# Minibinder design against CheY

The target was CheY, a two-component chemotaxis response regulator from Bacillota.

Target sequence: MVTPAYGRVYHNASKGCDEMKVLIIDDSPLVRTILKEYLREAGHEIREAGTNQEALWLFSTEHPDLIIRDLFMPDGDAIESIHYFKAMDPGVKILICSTESSKNEILSGLKAGALDVVLKPLEKDQVIFVLNRMAAS

Starting binder sequence: SEEERMDPPARRLLAEARRELARRFGRGERAFMDLIRAVMRLIVADPEVTAEGRRLVLAVVIQDIEEEQRRAQ

Predicted structure:
Amino acid sequence: MVTPAYGRVYHNASKGCDEMKVLIIDDSPLVRTILKEYLREAGHEIREAGTNQEALWLFSTEHPDLIIRDLFMPDGDAIESIHYFKAMDPGVKILICSTESSKNEILSGLKAGALDVVLKPLEKDQVIFVLNRMAAS
Amino acid sequence: SEEERMDPPARRLLAEARRELARRFGRGERAFMDLIRAVMRLIVADPEVTAEGRRLVLAVVIQDIEEEQRRAQ
């Protein structure tokens, strides 16, 4: 039997829908640790990859909602990977995590389908602000 | 078993990807991103394969590449 939700406020019935499965792609264990700390406080489920190979595996098996990725990885081109992620799943949200000195690469990543950027060095309030904006989009 | 979950279009795509990988393995290519670039062109372009099928094919292809890399070590 289906009971209509007449007059109900949807956010009360959407318990747990703010949680995302997040894939962090960065070859720096320190950066991954910082991001994990920020994201776990917000209740997100975390997966991490230190290489593009590991990232593609986790992408194919874990189906992340959000990818946070560095532009510079030792085993391959980040822009190419962003293209792959968006081609495989147009709904995946991609956040670039990079330095200000990488402006041309940041622009290329946005063209490839990334939604936004967070600049290193990472600050908690900035990361959370951008994540909340991406979750609402 | 990702292969067991594939529908017929995904199985055909996997077979095509495996042929491309075999050619490259035979030439001695072992770098992950070079290999994945070659097969990714096949995976993302096939209009008959669903998004789930593409993910399943990709997972199997990655396993194949990792196995070949281990054998070359």
């Amino acid at each position: 039997m289906v009971t209509p939700a007449y007059g109900r406020v949807y956010h009360n019935a959407s318990k747990g829908c703010d949680e995302m499965k997040v894939l962090i792609i960065d070859d720096s264990p320190l950066v991954r640790t910082i991001l994990k700390e920020y994201l776990r406080e917000a209740g997100h489920e975390i997966r991490e990859a230190g290489t593009n190979q590991e990232a593609l595996w986790l992408f194919s098996t874990e189906h992340p909602d959000l990818i946070i990725r560095d532009l510079f990885m030792p085993d391959g081109d980040a822009i190419e990977s962003i293209h792959y992620f968006k081609a495989m799943d147009p709904g995946v949200k991609i956040l670039i995590c990079s330095t200000e000195s990488s402006k041309n690469e940041i622009l290329s990543g946005l063209k490839a389908g990334a939604l936004d950027v967070v600049l290193k060095p990472l600050e908690k309030d900035q990361v959370i602000f951008v994540l909340n904006r991406m979750a609402a989009s | 078993s990702e292969e067991e979950r594939m529908d017929p279009p995904a199985r055909r795509l996997l077979a095509e990807a495996r042929r491309e990988l075999a050619r490259r393995f035979g030439r001695g290519e072992r770098a992950f991103m070079d290999l994945i670039r070659a097969v990714m062109r096949l995976i993302v372009a096939d209009p008959e394969v669903t998004a789930e099928g593409r993910r399943l094919v990709l997972a199997v292809v990655i396993q194949d590449i990792e196995e070949e890399q281990r054998r070359a070590q």

All structures and outcomes here were computed rather than measured, with each effect judged by comparing predicted interfaces.

1. The variant with I to F at position 43 was predicted to bind less strongly than the starting design, which remained the incumbent. Binder I43, in helix 2, had rested against target M88, and with F there the complex could not be modelled with confidence. The rigid ring may have needed more room than that spot offered.

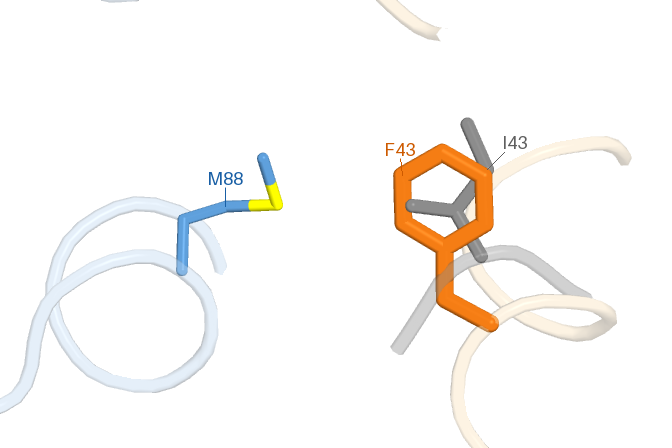
I to F at position 43 beside target M88, overlaid on the earlier pose, with the old side chain gray, the new one orange and the target residue blue. Only one of the repeated predictions is pictured each time, with dashes for its possible hydrogen bonds; only those that persist from model to model count as bonds in the text.

2. When E to Q at position 66 was applied, contact with the target was predicted to strengthen greatly, and the variant became the incumbent. Binder E66, in helix 3, had hydrogen-bonded to target Q53, whereas Q66 only grazed it. Elsewhere, binder M33 gained contact with target N52. Q is about the size of E but neutral, so shedding the charge may have mattered more than keeping the hydrogen bond.

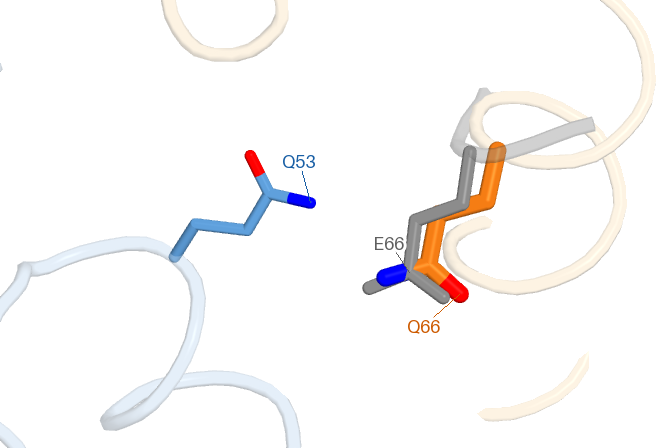
E to Q at position 66, with target Q53.

3. Introducing A to L at position 17 gave much looser predicted binding. Binder A17 sat in helix 1 without any lasting target contact, and the variant had no reliable placement. The contacts did not explain this, though a larger side chain could have disturbed the binder's own fold.

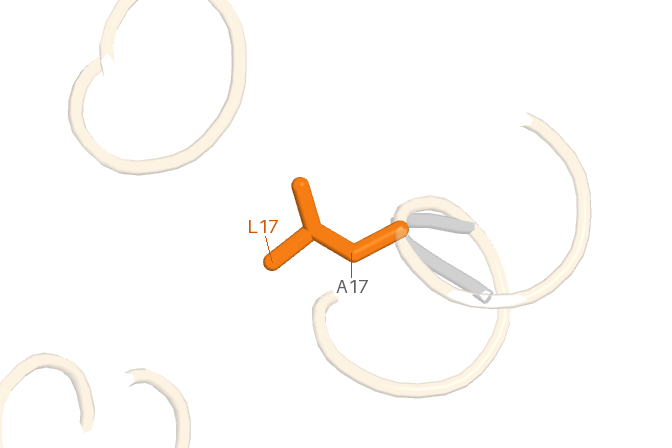
A to L at position 17, overlaid on the earlier pose, with no target residue near enough to draw.

4. The variant with M to F at position 33 was expected to bind far less strongly than the incumbent. Binder M33, in helix 2, had lain against target N52 and L56, and the swap left the binding position uncertain. In this sequence background, a stiff ring apparently could not stand in for the flexible M side chain.

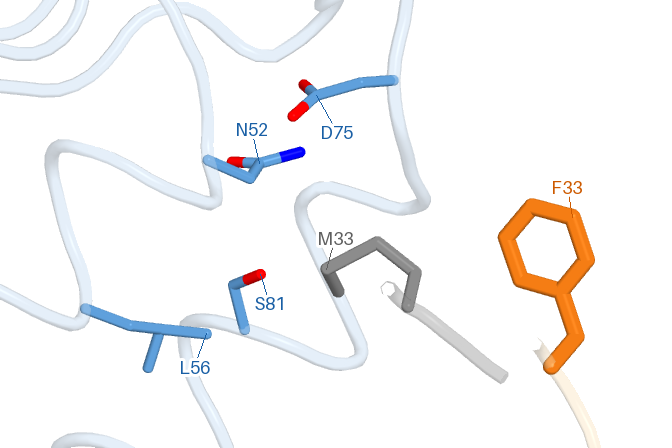
M to F at position 33, overlaid on the earlier pose, with target N52, L56, D75 and S81.

5. With L to F at position 58 and I to F at position 62, contact was expected to weaken sharply. In helix 3, binder L58 had touched target S60 and M88, while binder I62 had met target L56 and W57. No dependable complex emerged. Rings one helical turn apart may have crowded this face, but neither swap was tested alone.

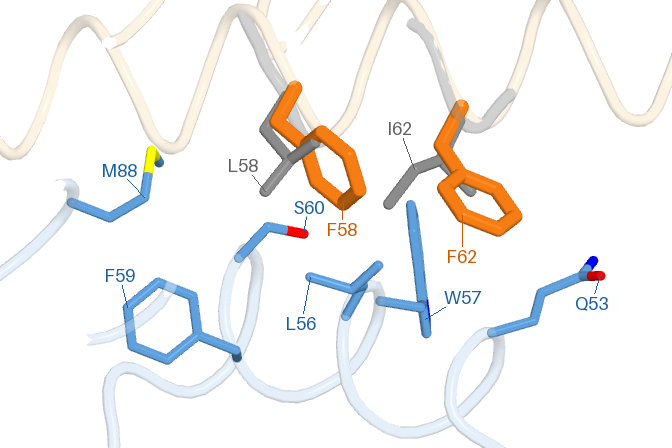
L to F at position 58 and I to F at position 62, overlaid on the earlier pose, with target Q53, L56, W57, F59, S60 and M88.

6. Introducing E to Y at position 2 and T to D at position 50 gave much tighter predicted binding, and both joined Q66 in the incumbent. Neither loop position had engaged the target consistently. Binder Y2 now lay against target W57 and T61, while binder D50 still made no stable contact. Hydrogen bonds also appeared from binder R54 to the backbone of target M88 and from binder R55 to target H63. An aromatic ring suits the broad surface of a W side chain, making Y2 a plausible contributor, although the swaps were not separated.

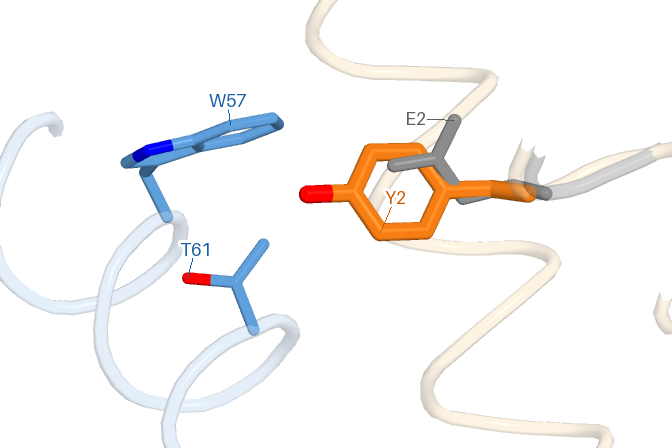
E to Y at position 2, with target W57 and T61.

7. The variant with Y to F at position 2 was predicted to bind far less strongly, so Y2 stayed. Binder Y2 had covered target W57 and T61, but the F variant could not be placed reliably. Since F lacks only the hydroxyl, that group seemed important, perhaps for its polarity. No hydrogen bond from Y2 to the target was seen that would explain the loss.

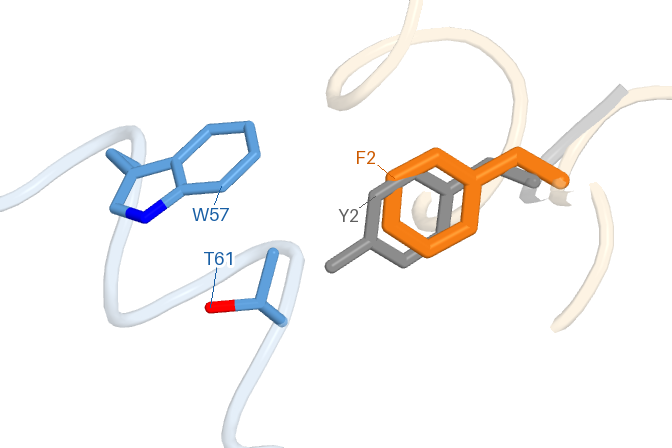
Y to F at position 2, overlaid on the earlier pose, with target W57 and T61.

8. When L to E at position 58 and Q to R at position 63 were applied, contact was predicted to weaken greatly. Binder L58 had sat against target S60 and M88, and binder Q63 against target W57. The variant had no convincing binding mode. Burying a carboxylate beside the nonpolar target M88 would likely be costly, though R63 may also have contributed.

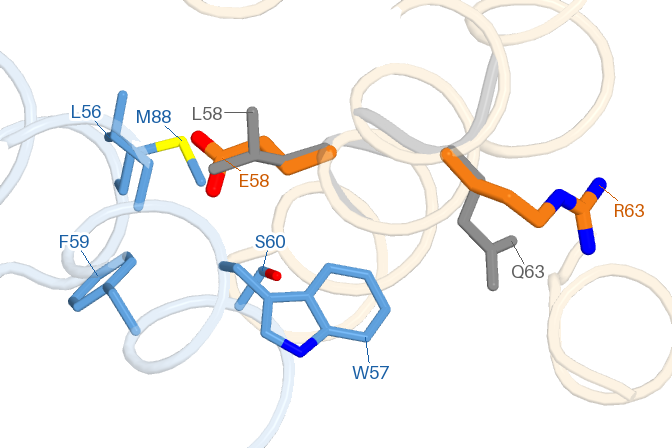
L to E at position 58 and Q to R at position 63, overlaid on the earlier pose, with target L56, W57, F59, S60 and M88.

9. Introducing I to S at position 36 and R to E at position 55 gave much looser modelled binding. Binder I36 had brushed target L56, while binder R55 had run along target S60 and H63, hydrogen-bonding to the latter. The variant's placement was uncertain. Either losing a hydrophobic side chain or replacing a long hydrogen-bond donor with a shorter acid could have been responsible.

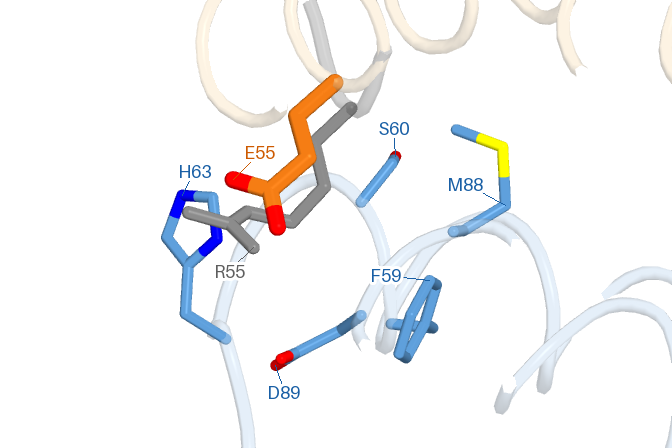
R to E at position 55, with target F59, S60, H63, M88 and D89.

10. The variant with A to L at position 17, M to F at position 33 and A to Q at position 51 was computed to bind far less strongly. The binder docked differently, with its F33 meeting target E100, I106, V117 and L119, whereas its M33 had met target L56. Binder A51 had skimmed target M88, but neither Q51 nor L17 held a consistent contact. The new contacts may have reflected loss of the original fit more than attraction to another site.

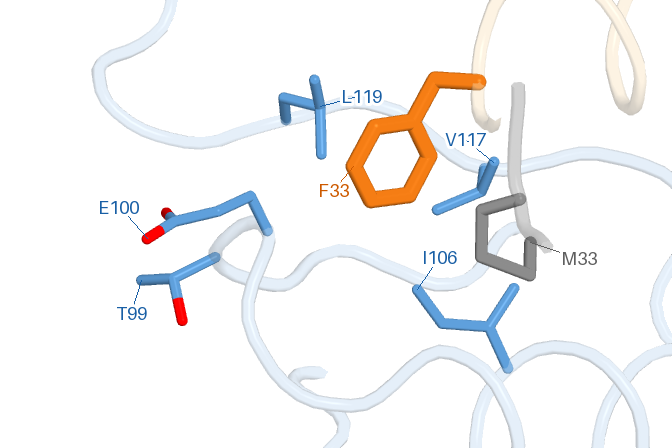
M to F at position 33, with the old binder overlaid on the new pose beside target T99, E100, I106, V117 and L119.

11. When A to Q at position 51 was applied alone, predicted binding persisted about unchanged, and the incumbent stayed. Where binder A51, in helix 3, had only grazed target M88, the longer Q51 reached target D89 and hydrogen-bonded to it. Binder R55 also gained a bond to the backbone of target S60. However, binder M33 lost target L56, binder V44 lost target M88, and binder R54 lost its bond to the M88 backbone. The gains and losses seemed to cancel.

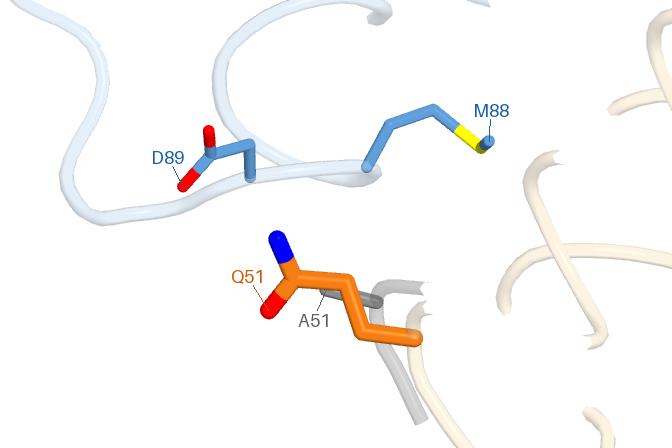
A to Q at position 51, with target M88 and D89.

12. Introducing A to L at position 17, now alongside Y2 and D50, again gave much looser predicted binding. Neither side chain engaged the target steadily, so the contacts offered no explanation. Together with round 3, this suggested that helix 1 needed a small residue here.

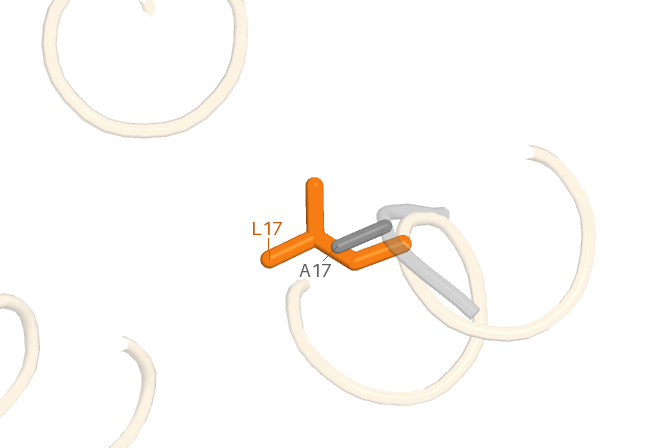
A to L at position 17, with no target residue within drawing range.

13. The variant with A to D at position 31, M to F at position 33 and A to Q at position 51 was predicted to bind more strongly, and all three swaps entered the incumbent. Binder M33 had touched target L56, whereas F33 spread over target N52, Q53, D75 and G76, where a flat ring could lie against amides and backbone. Binder Q51 again hydrogen-bonded to target D89, while binder R55 lost its bond to target H63. Position 31, in a binder loop, had no stable target contact before or after. F33 had fared badly in rounds 4 and 10 and Q51 alone had been neutral, so the gain could be assigned only to the combination.

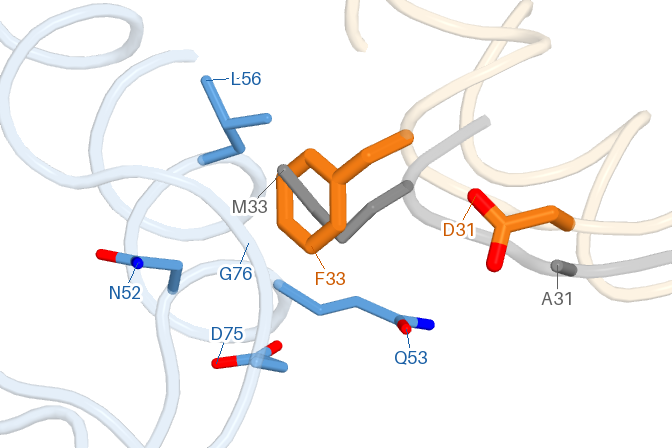
M to F at position 33 and A to D at position 31, with target N52, Q53, L56, D75 and G76.

14. With M to F at position 40 and R to Y at position 54, contact was expected to weaken sharply. Binder M40, in helix 2, had nestled against target Y84 and M88, and binder R54 had lain along that M88 and bonded to its backbone. No trustworthy pose was found. The rings may have fitted poorly where long, flexible side chains had been, though their separate effects were unknown.

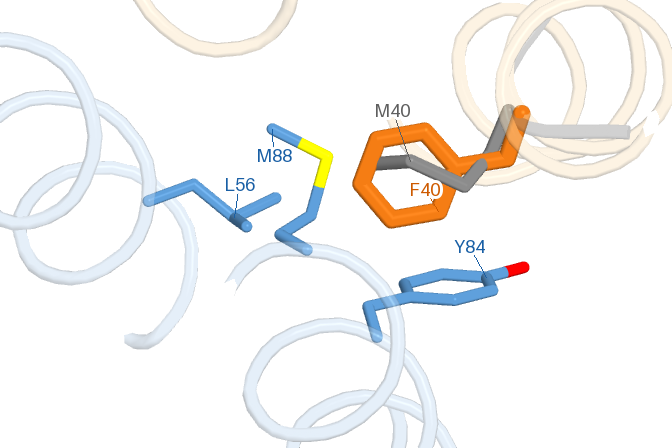
M to F at position 40, overlaid on the earlier pose, with target L56, Y84 and M88.

15. Introducing L to V at position 58 gave much looser predicted binding. Binder V58 still touched target L56, S60 and M88. However, binder M40 lost target M88, binder V44 lost target A87, and binder R54 lost its backbone bond. Binder I36 gained target Y84 and binder R55 regained its bond to target H63. V is shorter than L and less suited to helices, and it may have shifted the packing around target M88.

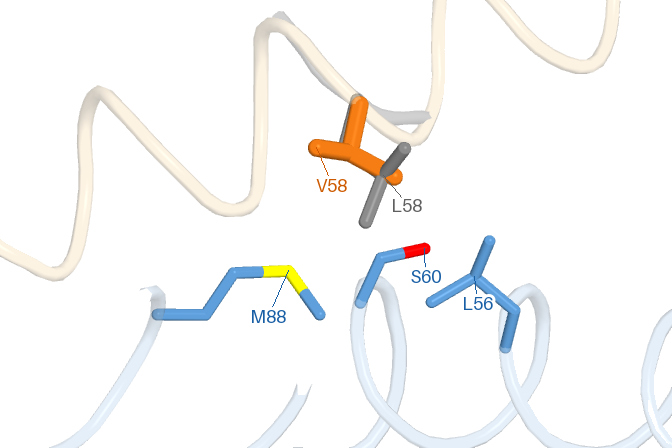
L to V at position 58, with target L56, S60 and M88.

16. The variant with M to L at position 40 was expected to bind far less strongly. Binder L40 kept the contacts with target Y84 and M88, binder R37 gained packing against target E80, and binder F33 lost target G76. These small shifts hardly explained so large a drop. The unbranched M may simply have fitted the surface more closely.

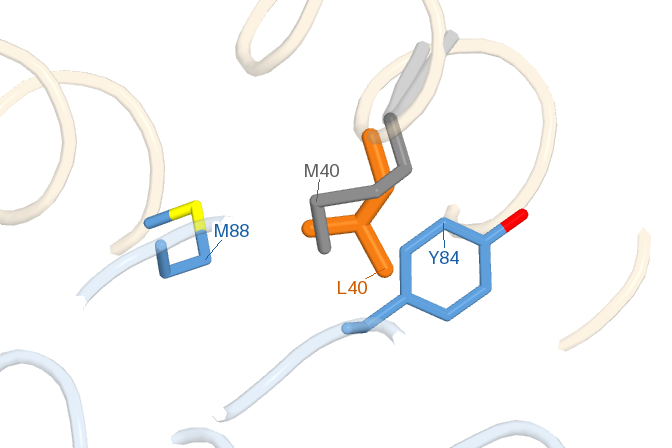
M to L at position 40, with target Y84 and M88.

17. When F to Y at position 32, F to Y at position 33 and Q to I at position 63 were applied, contact was predicted to weaken. Binder Y32 kept target Q53 but lost target L56. Binder Y33 kept the partners of F33 and added hydrogen bonds to target D75 and the backbone of target Q53. Binder I63 touched target W57, as Q63 had. The new bonds may not have repaid the lost hydrophobic contact or the cost of taking hydroxyls out of water.

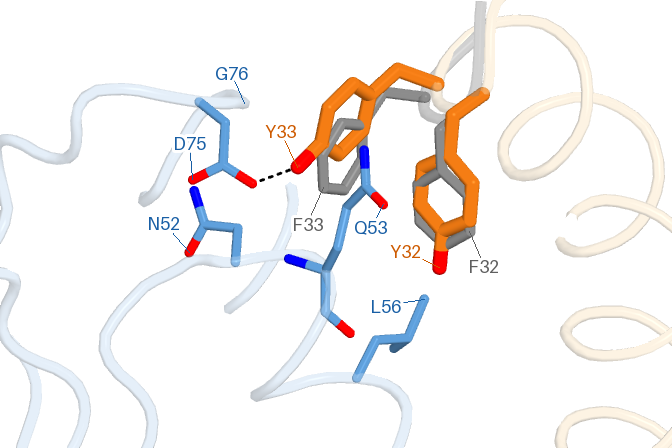
F to Y at positions 32 and 33, with target N52, Q53, L56, D75 and G76.

18. Introducing M to F at position 40 and L to W at position 58 gave much looser computed binding. Both binder positions had bordered target M88, but the pose changed. Binder F40 met target V118 and Q126, while binder W58 met target L110, D116 and V117, hydrogen-bonding to D116. The added bulk likely no longer fitted the original site.

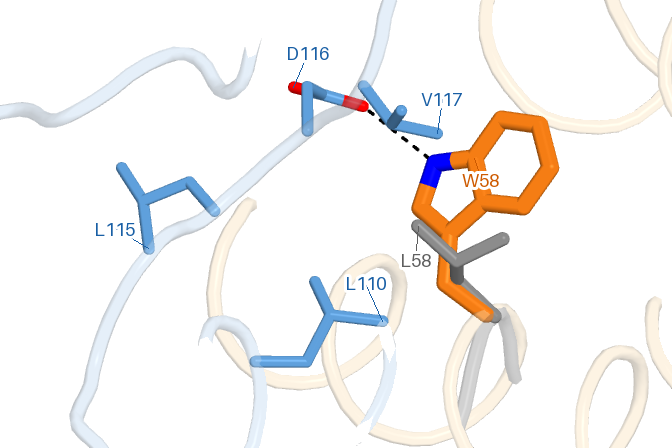
L to W at position 58, with the old binder overlaid on the new pose beside target L110, L115, D116 and V117.

19. The variant with M to V at position 40, A to I at position 59 and I to A at position 62 was predicted to bind far less strongly. Binder M40 had contacted target Y84 and M88, binder A59 had skimmed target W57, S60 and T61, and binder I62 had covered target L56 and W57. The new complex could not be modelled reliably. Shrinking the packing residues may have left gaps, and enlarging position 59 may have caused crowding.

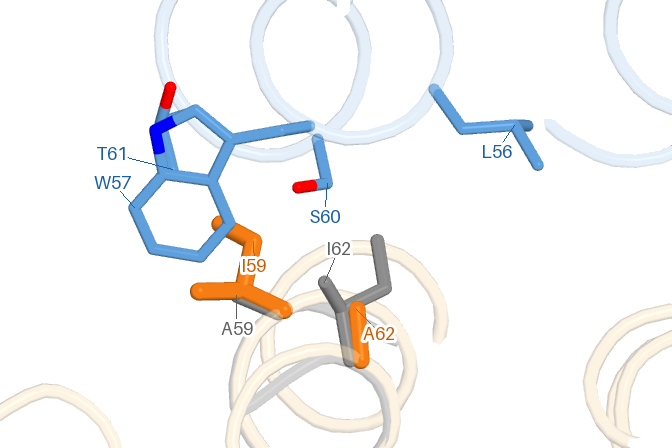
A to I at position 59 and I to A at position 62, overlaid on the earlier pose, with target L56, W57, S60 and T61.

The best design overall came from round 13. It carried Y2, D31, F33, D50, Q51 and Q66, had a confidently modelled interface, and was predicted to bind far more strongly than the start.

Final binder sequence: SYEERMDPPARRLLAEARRELARRFGRGERDFFDLIRAVMRLIVADPEVDQEGRRLVLAVVIQDIQEEQRRAQ

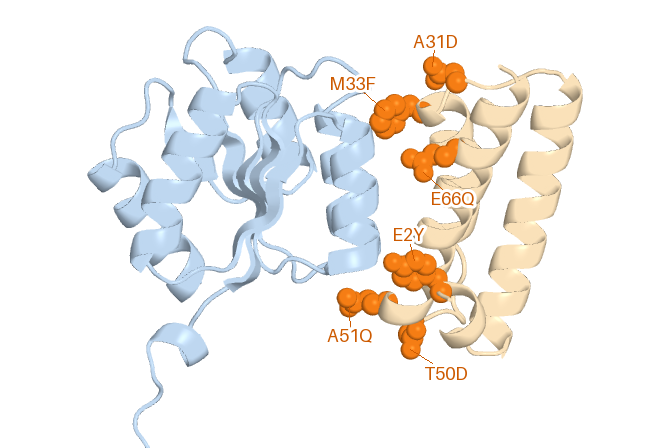
The final complex, with the target pale blue, the binder pale orange and the side chains that differ from the start as orange spheres.

The predictions favored a closely fitted hydrophobic face on binder helices 2 and 3, covering target L56, W57, Y84 and M88. Single swaps supported flexible M at binder position 40, I at 43 and L at 58. Binder F32, I36, V44 and I62 completed that face, though none was changed alone.

Around it, the favored design placed binder Y2 against target W57 and T61, where F was no substitute, and had neutral Q in place of E at 66. Binder R37 formed a salt bridge with target E80, binder R54 bonded to the backbone of target M88, and binder R55 lay along target S60 and H63. Binder F33, near target D75 and G76, was favored only in the design that also had D31 and Q51.

The predictions argued against adding aromatic bulk or charge at the center of the face, shortening its side chains, or enlarging binder A17. Even conservative swaps at positions 40 and 58 were costly, and extra hydrogen bonds did not reliably improve predicted binding.